# Mutating an Antibody Against Elongation Factor 1-beta

The surface this antibody Fv covers on elongation factor 1-beta from Candidatus Bathyarchaeota is mostly beta strand, with adjoining loops and a little helix. All structures and binding outcomes here come from computation rather than experiment.

Target sequence: MGSVIIAYKIFPTDININFDDLKKKIEKSLPKSASIHGYGEEPIAYGLKALIAHIKFPENETGILDELEKELEGISEISQVQTIMVRRIIR

Starting antibody: VH: QVQLVQSGAEVKKPGSSVKVSCKASGGTLSSLNVHWVRQAPGQGLEWMGEIIPIYFLVDYNQRFKGRVTITADESTSTAYMELSSLRSEDTAVYYCARFLEGTGSNPLHIWGQGTLVTVSS VL: DIVMTQTPLSLSVTPGQPASISCRSSQSLLWIDGDNLVHWYLQKPGQSPQLLIYENSNRASGVPDRFSGSGSGTDFTLKISRVEAEDVGVYYCMQNLHIPYTFGQGTKLEIK

The two are predicted to dock like this:
């Protein structure tokens, strides 16, 4: 059975948001069957960066994306979340 | 073998809408990601968006913001792309495709035959 | 958006001779797992595109071994070791690292 990786571009509310703290909040909020595959960063403007989160979950798990997006939207340090990639891994 | 069969060519006036269908035969859409790609005459390929029905996820190219709606009907194994507020520069062949579904020894890739949409006053 | 730039835009090749097509991306296509997320398609005259090479260097099923892909980061090359008449068409590179997924402008290959 394969996995799905979704990459989110996560915009913080403030230039001063500590990404290590933000990562911890994201990890604590993940649905049970989801895990962090990896992180990246992308500059936006004026020193502001977006956090790129790659989140892995089992394929064919319905409802997991709704749960995940709800949890991310509930984090006060996040102003916006964009899906930038969805990739199915059939290994 | 799965095939993607698209609806026929259309001629539209500026300001109207078009809805192109993409029917999967030999399979279902429940496990399929469907992409939409267009090609203007003499031009290259432009990705418009995708639908992933199992997750109720639709991703759009921001270039089409507000004008593109992508849907799927699992009961008929058919995906749809609707483009509104048509302009002459929307004249193109519109493809549906299933491609790049993960890595492995044989990734699936299938394209529909294309649907010519002509927008003229 | 990640811009994909192909060169040349047109090739005219004698059958049996090699061909080489370059694709450059505006940012690295290196995925965090180490794969380069660049893919190559051929659109033969009057047909829909078909996959040739995925993730830079892997041939799709049924693609002859005269087709190969190489490169890393931002610079990628598709090579055809011996061009045949059936290779006529337009070649596109494509990235799926970040939405929107983007294609190069295409390279038209013709037989001399």
């Amino acid at each position: 059975m394969g996995s799905v990786i979704i990459a989110y571009k996560i915009f913080p509310t403030d230039i001063n948001i500590n990404f290590d703290d933000l990562k911890k909040k994201i990890e604590k909020s993940l649905p049970k069957s989801a895990s962090i595959h990896g992180y990246g960063e992308e500059p936006i403007a004026y020193g502001l960066k977006a956090l790129i989160a790659h989140i892995k979950f089992p394929e064919n798990e319905t409802g997991i994306l709704d749960e995940l997006e709800k949890e991310l939207e509930g984090i006060s340090e996040i102003s916006q979340v964009q899906t930038i990639m969805v990739r199915r891994i059939i290994r | 073998q799965v095939q993607l069969v698209q609806s026929g060519a259309e001629v539209k006036k500026p300001g109207s809408s078009v809805k192109v269908s993409c029917k999967a035969s030999g399979g279902t859409l429940s496990s399929l990601n469907v992409h939409w790609v267009r090609q203007a005459p003499g031009q290259g390929l432009e990705w418009m968006g995708e639908i992933i029905p199992i997750y109720f996820l639709v991703d759009y190219n921001q270039r089409f913001k507000g004008r593109v709606t992508i849907t799927a009907d699992e009961s008929t194994s058919t995906a749809y792309m609707e483009l509104s507020s048509l302009r002459s520069e929307d004249t193109a062949v519109y493809y549906c495709a299933r491609f790049l579904e993960g890595t492995g020894s044989n990734p699936l890739h299938i394209w529909g035959q294309g649907t010519l949409v002509t927008v003229s006053s | 958006d990640i811009v994909m730039t192909q060169t040349p835009l047109s090739l005219s090749v004698t059958p049996g001779q090699p061909a080489s097509i370059s694709c450059r991306s505006s940012q690295s296509l290196l995925w965090i797992d180490g794969d380069n997320l660049v893919h190559w398609y051929l659109q033969k005259p009057g047909q829909s595109p078909q996959l040739l090479i995925y993730e830079n260097s892997n041939r799709a099923s049924g693609v002859p071994d005269r087709f190969s892909g190489s490169g890393s980061g931002t610079d990628f090359t598709l090579k055809i070791s011996r061009v045949e008449a059936e290779d006529v068409g337009v070649y596109y590179c494509m990235q799926n690292l970040h939405i929107p997924y983007t294609f190069g402008q295409g390279t038209k290959l013709e037989i001399k």

Numbering runs sequentially along each chain. Antibody residues are marked heavy or light, and all others belong to the target. Each variant is built on, and compared with, the incumbent, the best design so far.

## 1. Light L97F+H98L

Should light L97F+H98L bind worse than the starting design? Yes, it is predicted to bind worse. Light His98 rests against target Ile84, while light Leu97 only grazes Ile84 and Met85. The variant has no reliable pose, so contacts cannot explain the loss.

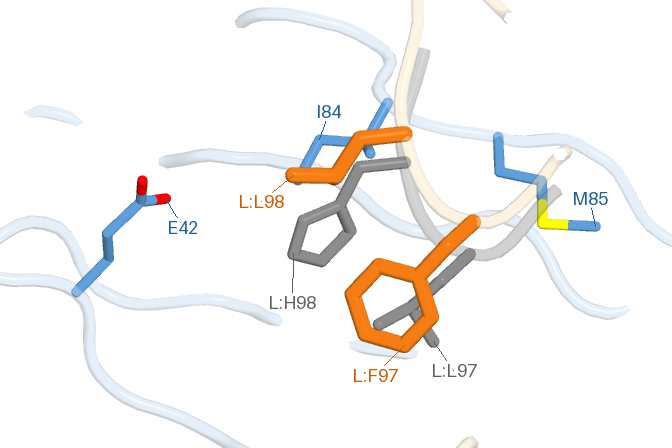
Light L97F+H98L near target Glu42, Ile84 and Met85, with old side chains gray, new ones orange and target residues blue. In every panel, a dashed line is a polar contact in that particular model; the text counts only contacts that most of the models share.

## 2. Light L97M+H98R

Would you agree that light L97M+H98R makes a better binder? The prediction agrees, and this becomes the incumbent. Light Arg98 keeps the Ile84 contact and adds a salt bridge to target Glu42, plausibly outweighing repulsion from nearby Lys9. Light Met97 remains marginal. Heavy Tyr55 and heavy Leu57 also gain contacts, so the bridge may not act alone.

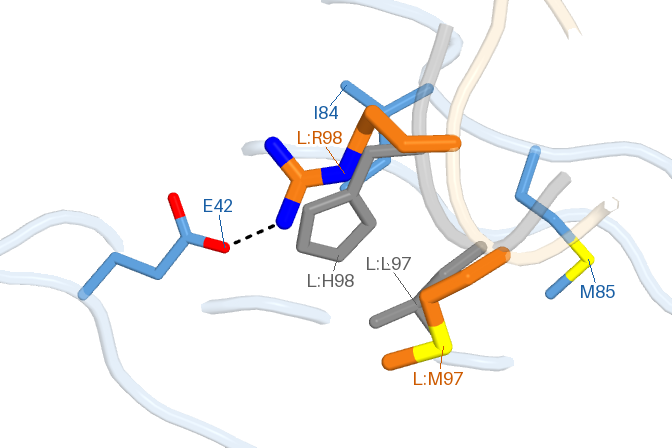
Light L97M+H98R near target Glu42, Ile84 and Met85.

## 3. Heavy L57I + light Y101F

How would heavy L57I + light Y101F change engagement? Predicted engagement weakens greatly, with no dependable pose. In the incumbent, heavy Leu57 lies against target Leu65 and Val86, and light Tyr101 hydrogen-bonds to the Val86 backbone. Phenylalanine lacks the hydroxyl, and isoleucine branches differently; either could be responsible.

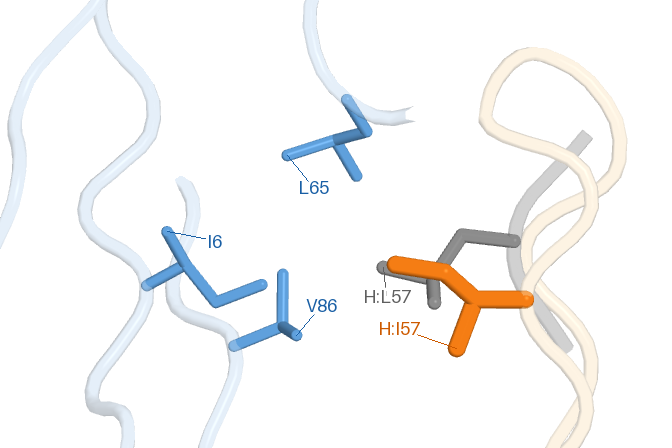
Heavy L57I near target Ile6, Leu65 and Val86.

## 4. Heavy F56D+L100R

Is heavy F56D+L100R a gain-of-binding variant? Yes, it gains predicted binding and is carried forward. The contacts do not explain why: heavy Asp56 trades a faint touch on Thr62 for proximity to like-charged Asp66, heavy Arg100 merely brushes Ile90, and heavy Tyr55 loses Phe57.

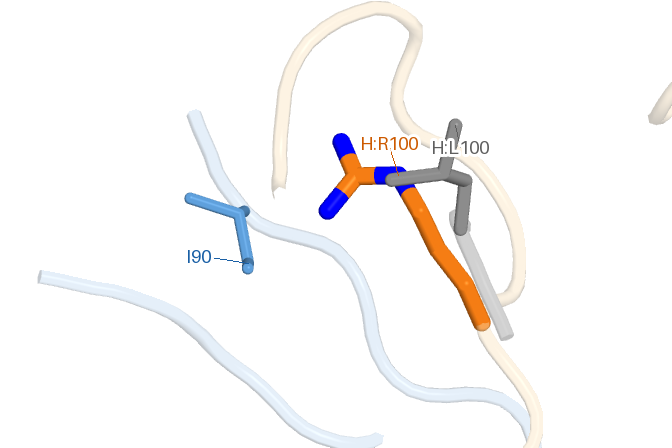
Heavy L100R beside target Ile90.

## 5. Heavy Y55I + light M97F

Should heavy Y55I + light M97F bind worse than the incumbent? No, it is expected to bind better, and it takes over. Heavy Tyr55 contacts target Val4, Ile64 and Leu65 and hydrogen-bonds to the Pro58 backbone. Isoleucine settles against Val4 and Phe57, perhaps fitting that hydrophobic patch better, though neither mutation is tested alone. Light Phe97 still only grazes Ile84 and Met85; its acceptance here casts suspicion on light H98L in variant 1.

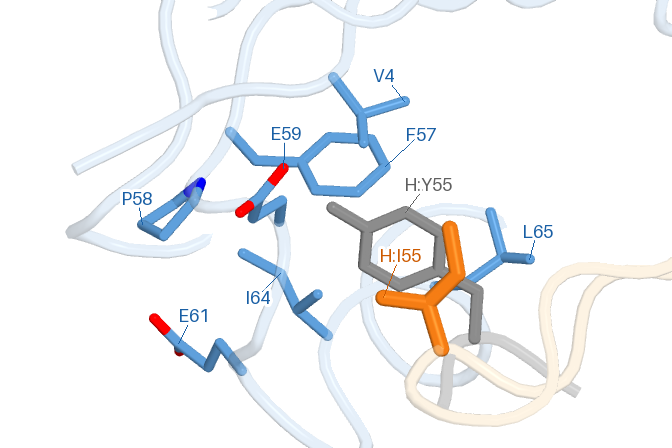
Heavy Y55I near target Val4, Phe57, Pro58, Ile64 and Leu65.

## 6. Heavy S31N+S105A

Is it fair to call heavy S31N+S105A a better binder? No, computed binding is about equal, and the incumbent stays. Heavy Asn31 turns a faint Arg88 contact into a hydrogen bond through its own backbone. Heavy Ala105 loses a slight touch on Arg87, and heavy Phe99 and heavy Asn106 lose packing, possibly cancelling the gain.

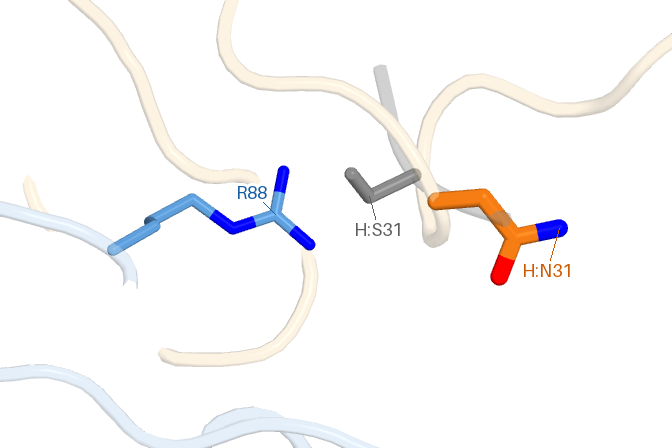
Heavy S31N beside target Arg88.

## 7. Heavy N106Q + light I32H

What would heavy N106Q + light I32H do to engagement? Modelled engagement falls sharply. Heavy Asn106 lies against target Arg87 and Arg88 and hydrogen-bonds to the Arg88 backbone, while light Ile32 covers Gly38. A longer amide or a polar ring might disturb these fits, but no trustworthy pose shows which.

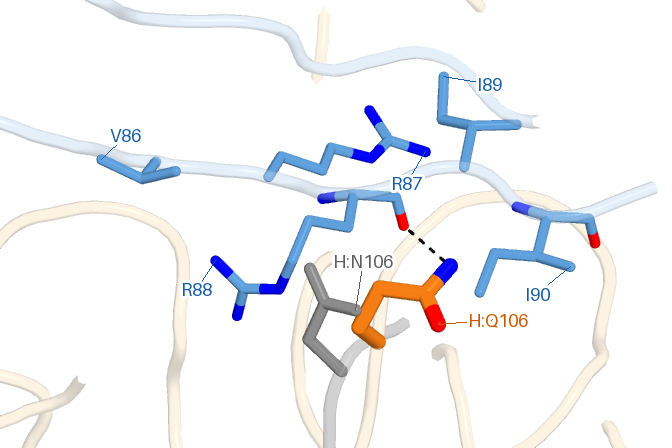
Heavy N106Q along target Val86 through Ile90.

## 8. Light D33L+D35N

Does light D33L+D35N count as a gain of binding? No, it loses predicted binding. Light Leu33 replaces a hydrogen bond to target His37 with packing, and light Asn35 gives up the salt bridge to Arg87. This polar patch appears to prefer carboxylates, although the two effects cannot be separated.

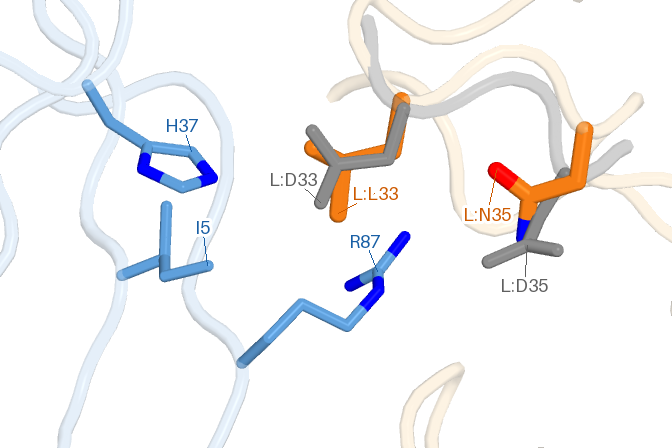
Light D33L+D35N near target Ile5, His37 and Arg87.

## 9. Heavy F99Q + light W31S

Should we expect heavy F99Q + light W31S to bind worse? Yes, its computed binding is weaker. Light Trp31 spans target Ile5, His54, Met85 and Arg87, whereas serine scarcely reaches Arg87. Heavy Gln99 keeps the Arg88 and Ile90 packing and adds a hydrogen bond to the Arg88 backbone, yet the pose shifts and heavy Asn106 loses its hold. Removing the broad indole ring is the likelier cause.

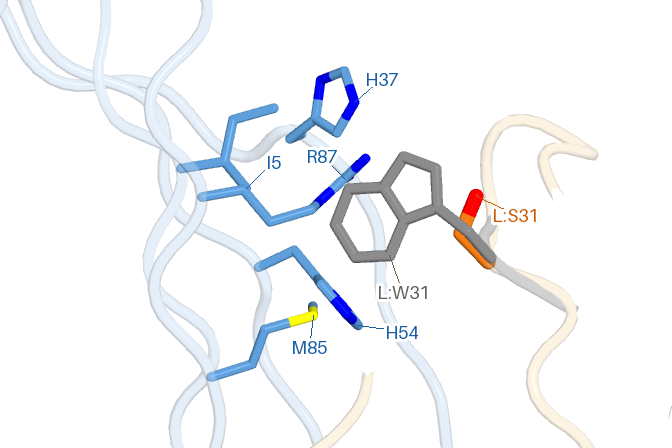
Light W31S near target Ile5, His54, Met85 and Arg87.

## 10. Light I32R+D35S

Would you agree that light I32R+D35S binds better? The prediction disagrees: it binds far worse, with no reliable pose. Serine removes the charge that light Asp35 offers target Arg87, and arginine replaces light Ile32 over Gly38. Both make the loop more positive, which probably suits the Arg87 region poorly.

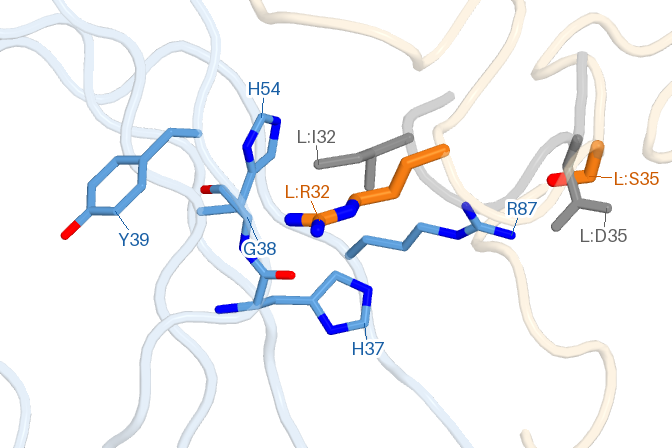
Light I32R+D35S laid onto the incumbent's pose near target His37, Gly38 and Arg87.

## 11. Heavy N106Q + light R98Y

How would heavy N106Q + light R98Y affect engagement? Predicted engagement is much weaker. Heavy Gln106 retains the asparagine's contacts. Light Tyr98 lies against Ile84 and Met85 but forfeits the Glu42 salt bridge, while light Glu55 loses its bridge to Arg87 and light Trp31 loses some packing. Lost charge pairing is a plausible cause, though heavy N106Q, shared with variant 7, remains suspect.

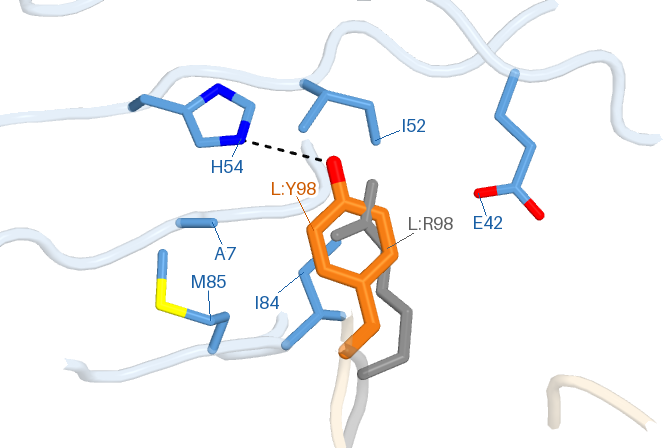
Light R98Y near target Glu42, Ile84 and Met85.

## 12. Heavy I52L+G102K

Does heavy I52L+G102K gain binding? No, it is predicted to be neutral and is not kept. Heavy Leu52 exchanges a glancing Val86 contact for packing against Arg88. Heavy Lys102 skims Ile90 and Arg91, remaining as peripheral as the glycine. Gains and losses elsewhere seem to balance.

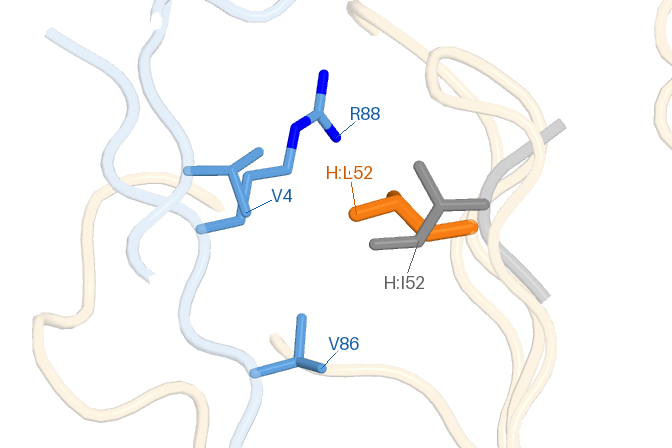
Heavy I52L near target Val4, Val86 and Arg88.

## 13. Heavy T103V + light L37R

Should heavy T103V + light L37R bind worse than the incumbent? Yes, far worse by prediction. Heavy Thr103 only brushes target Ile90, as light Leu37 does Met85 and Arg87. A bulky positive side chain beside Arg87 could crowd or repel it, but without a dependable pose this remains conjecture.

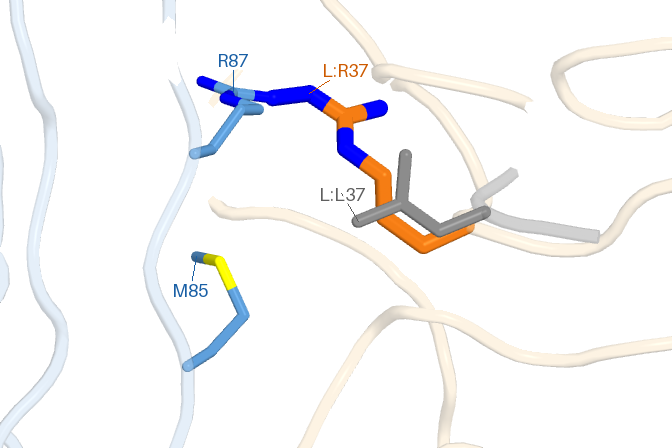
Light L37R near target Met85 and Arg87.

## 14. Heavy D59H + light L37N

Is it fair to call heavy D59H + light L37N a better binder? No, modelled binding is about equal, so the incumbent stands. Marginal contacts become firmer: heavy His59 rests on Thr83 and Val86, and light Asn37 hydrogen-bonds to Arg87. Lost packing, including light Trp31 on Arg87 and heavy Asn106 on Arg88, may offset this.

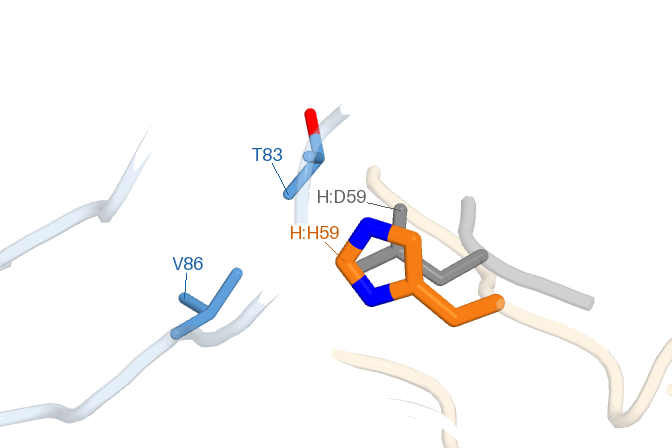
Heavy D59H near target Thr83 and Val86.

## 15. Heavy F99Y + light R98G

How would heavy F99Y + light R98G alter engagement? Computed engagement drops steeply. Heavy Tyr99 preserves the Arg88 and Ile90 packing and adds a hydrogen bond to Arg88. Light Gly98 loses the Glu42 salt bridge and most of the Ile84 contact, making it the more probable culprit.

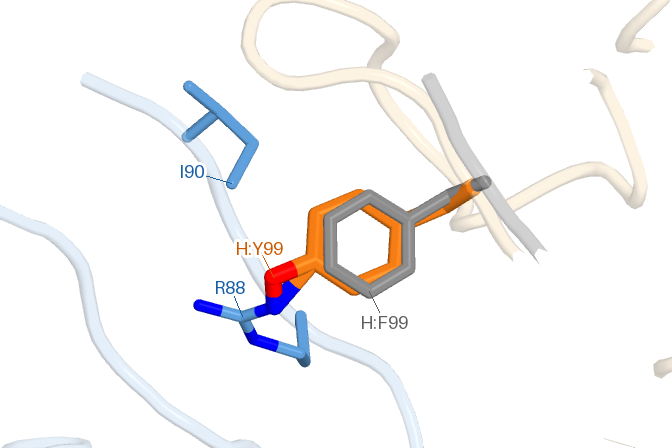
Heavy F99Y near target Arg88 and Ile90.

## What this target wants

The best design is variant 5, carrying heavy Y55I+F56D+L100R and light L97F+H98R. It is predicted to bind far better than the start, with moderate confidence in its interface.

Final antibody: VH: QVQLVQSGAEVKKPGSSVKVSCKASGGTLSSLNVHWVRQAPGQGLEWMGEIIPIIDLVDYNQRFKGRVTITADESTSTAYMELSSLRSEDTAVYYCARFREGTGSNPLHIWGQGTLVTVSS VL: DIVMTQTPLSLSVTPGQPASISCRSSQSLLWIDGDNLVHWYLQKPGQSPQLLIYENSNRASGVPDRFSGSGSGTDFTLKISRVEAEDVGVYYCMQNFRIPYTFGQGTKLEIK

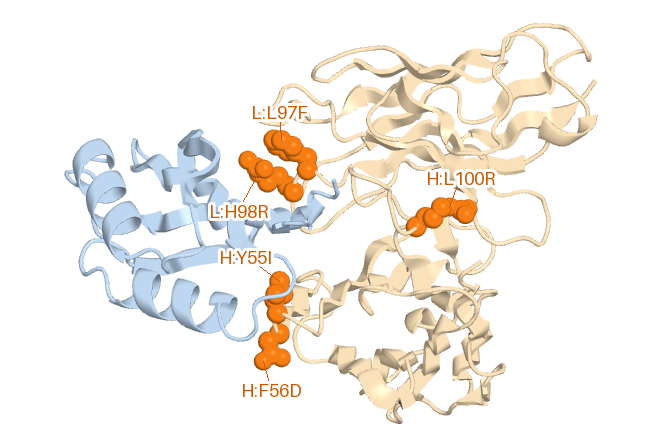
The final complex, with the target pale blue, the antibody pale orange and side chains that differ from the start as orange spheres.

The predictions favor a binder that follows the target strand from Thr83 to Arg88 and pairs with nearby charges. Arginine suits light 98, reaching Glu42 while covering Ile84, and acids at light 35 and light 55 meet Arg87. Light Ile99, light Tyr101 and heavy Asn106 hydrogen-bond to the strand's backbone, and light Asp33 bonds to His37.

Favored packing comes from a broad aromatic at light 31, aliphatic side chains at light 32, heavy 55 and heavy 57, and heavy Phe99 over Arg88 and Ile90.

The predictions discourage replacing light Arg98, shrinking light Trp31, lengthening heavy Asn106, or making the light-chain loop near Arg87 more positive. Extra peripheral contacts seem to offer little when established ones are lost. Because every variant pairs two mutations, these single-position preferences remain inferences.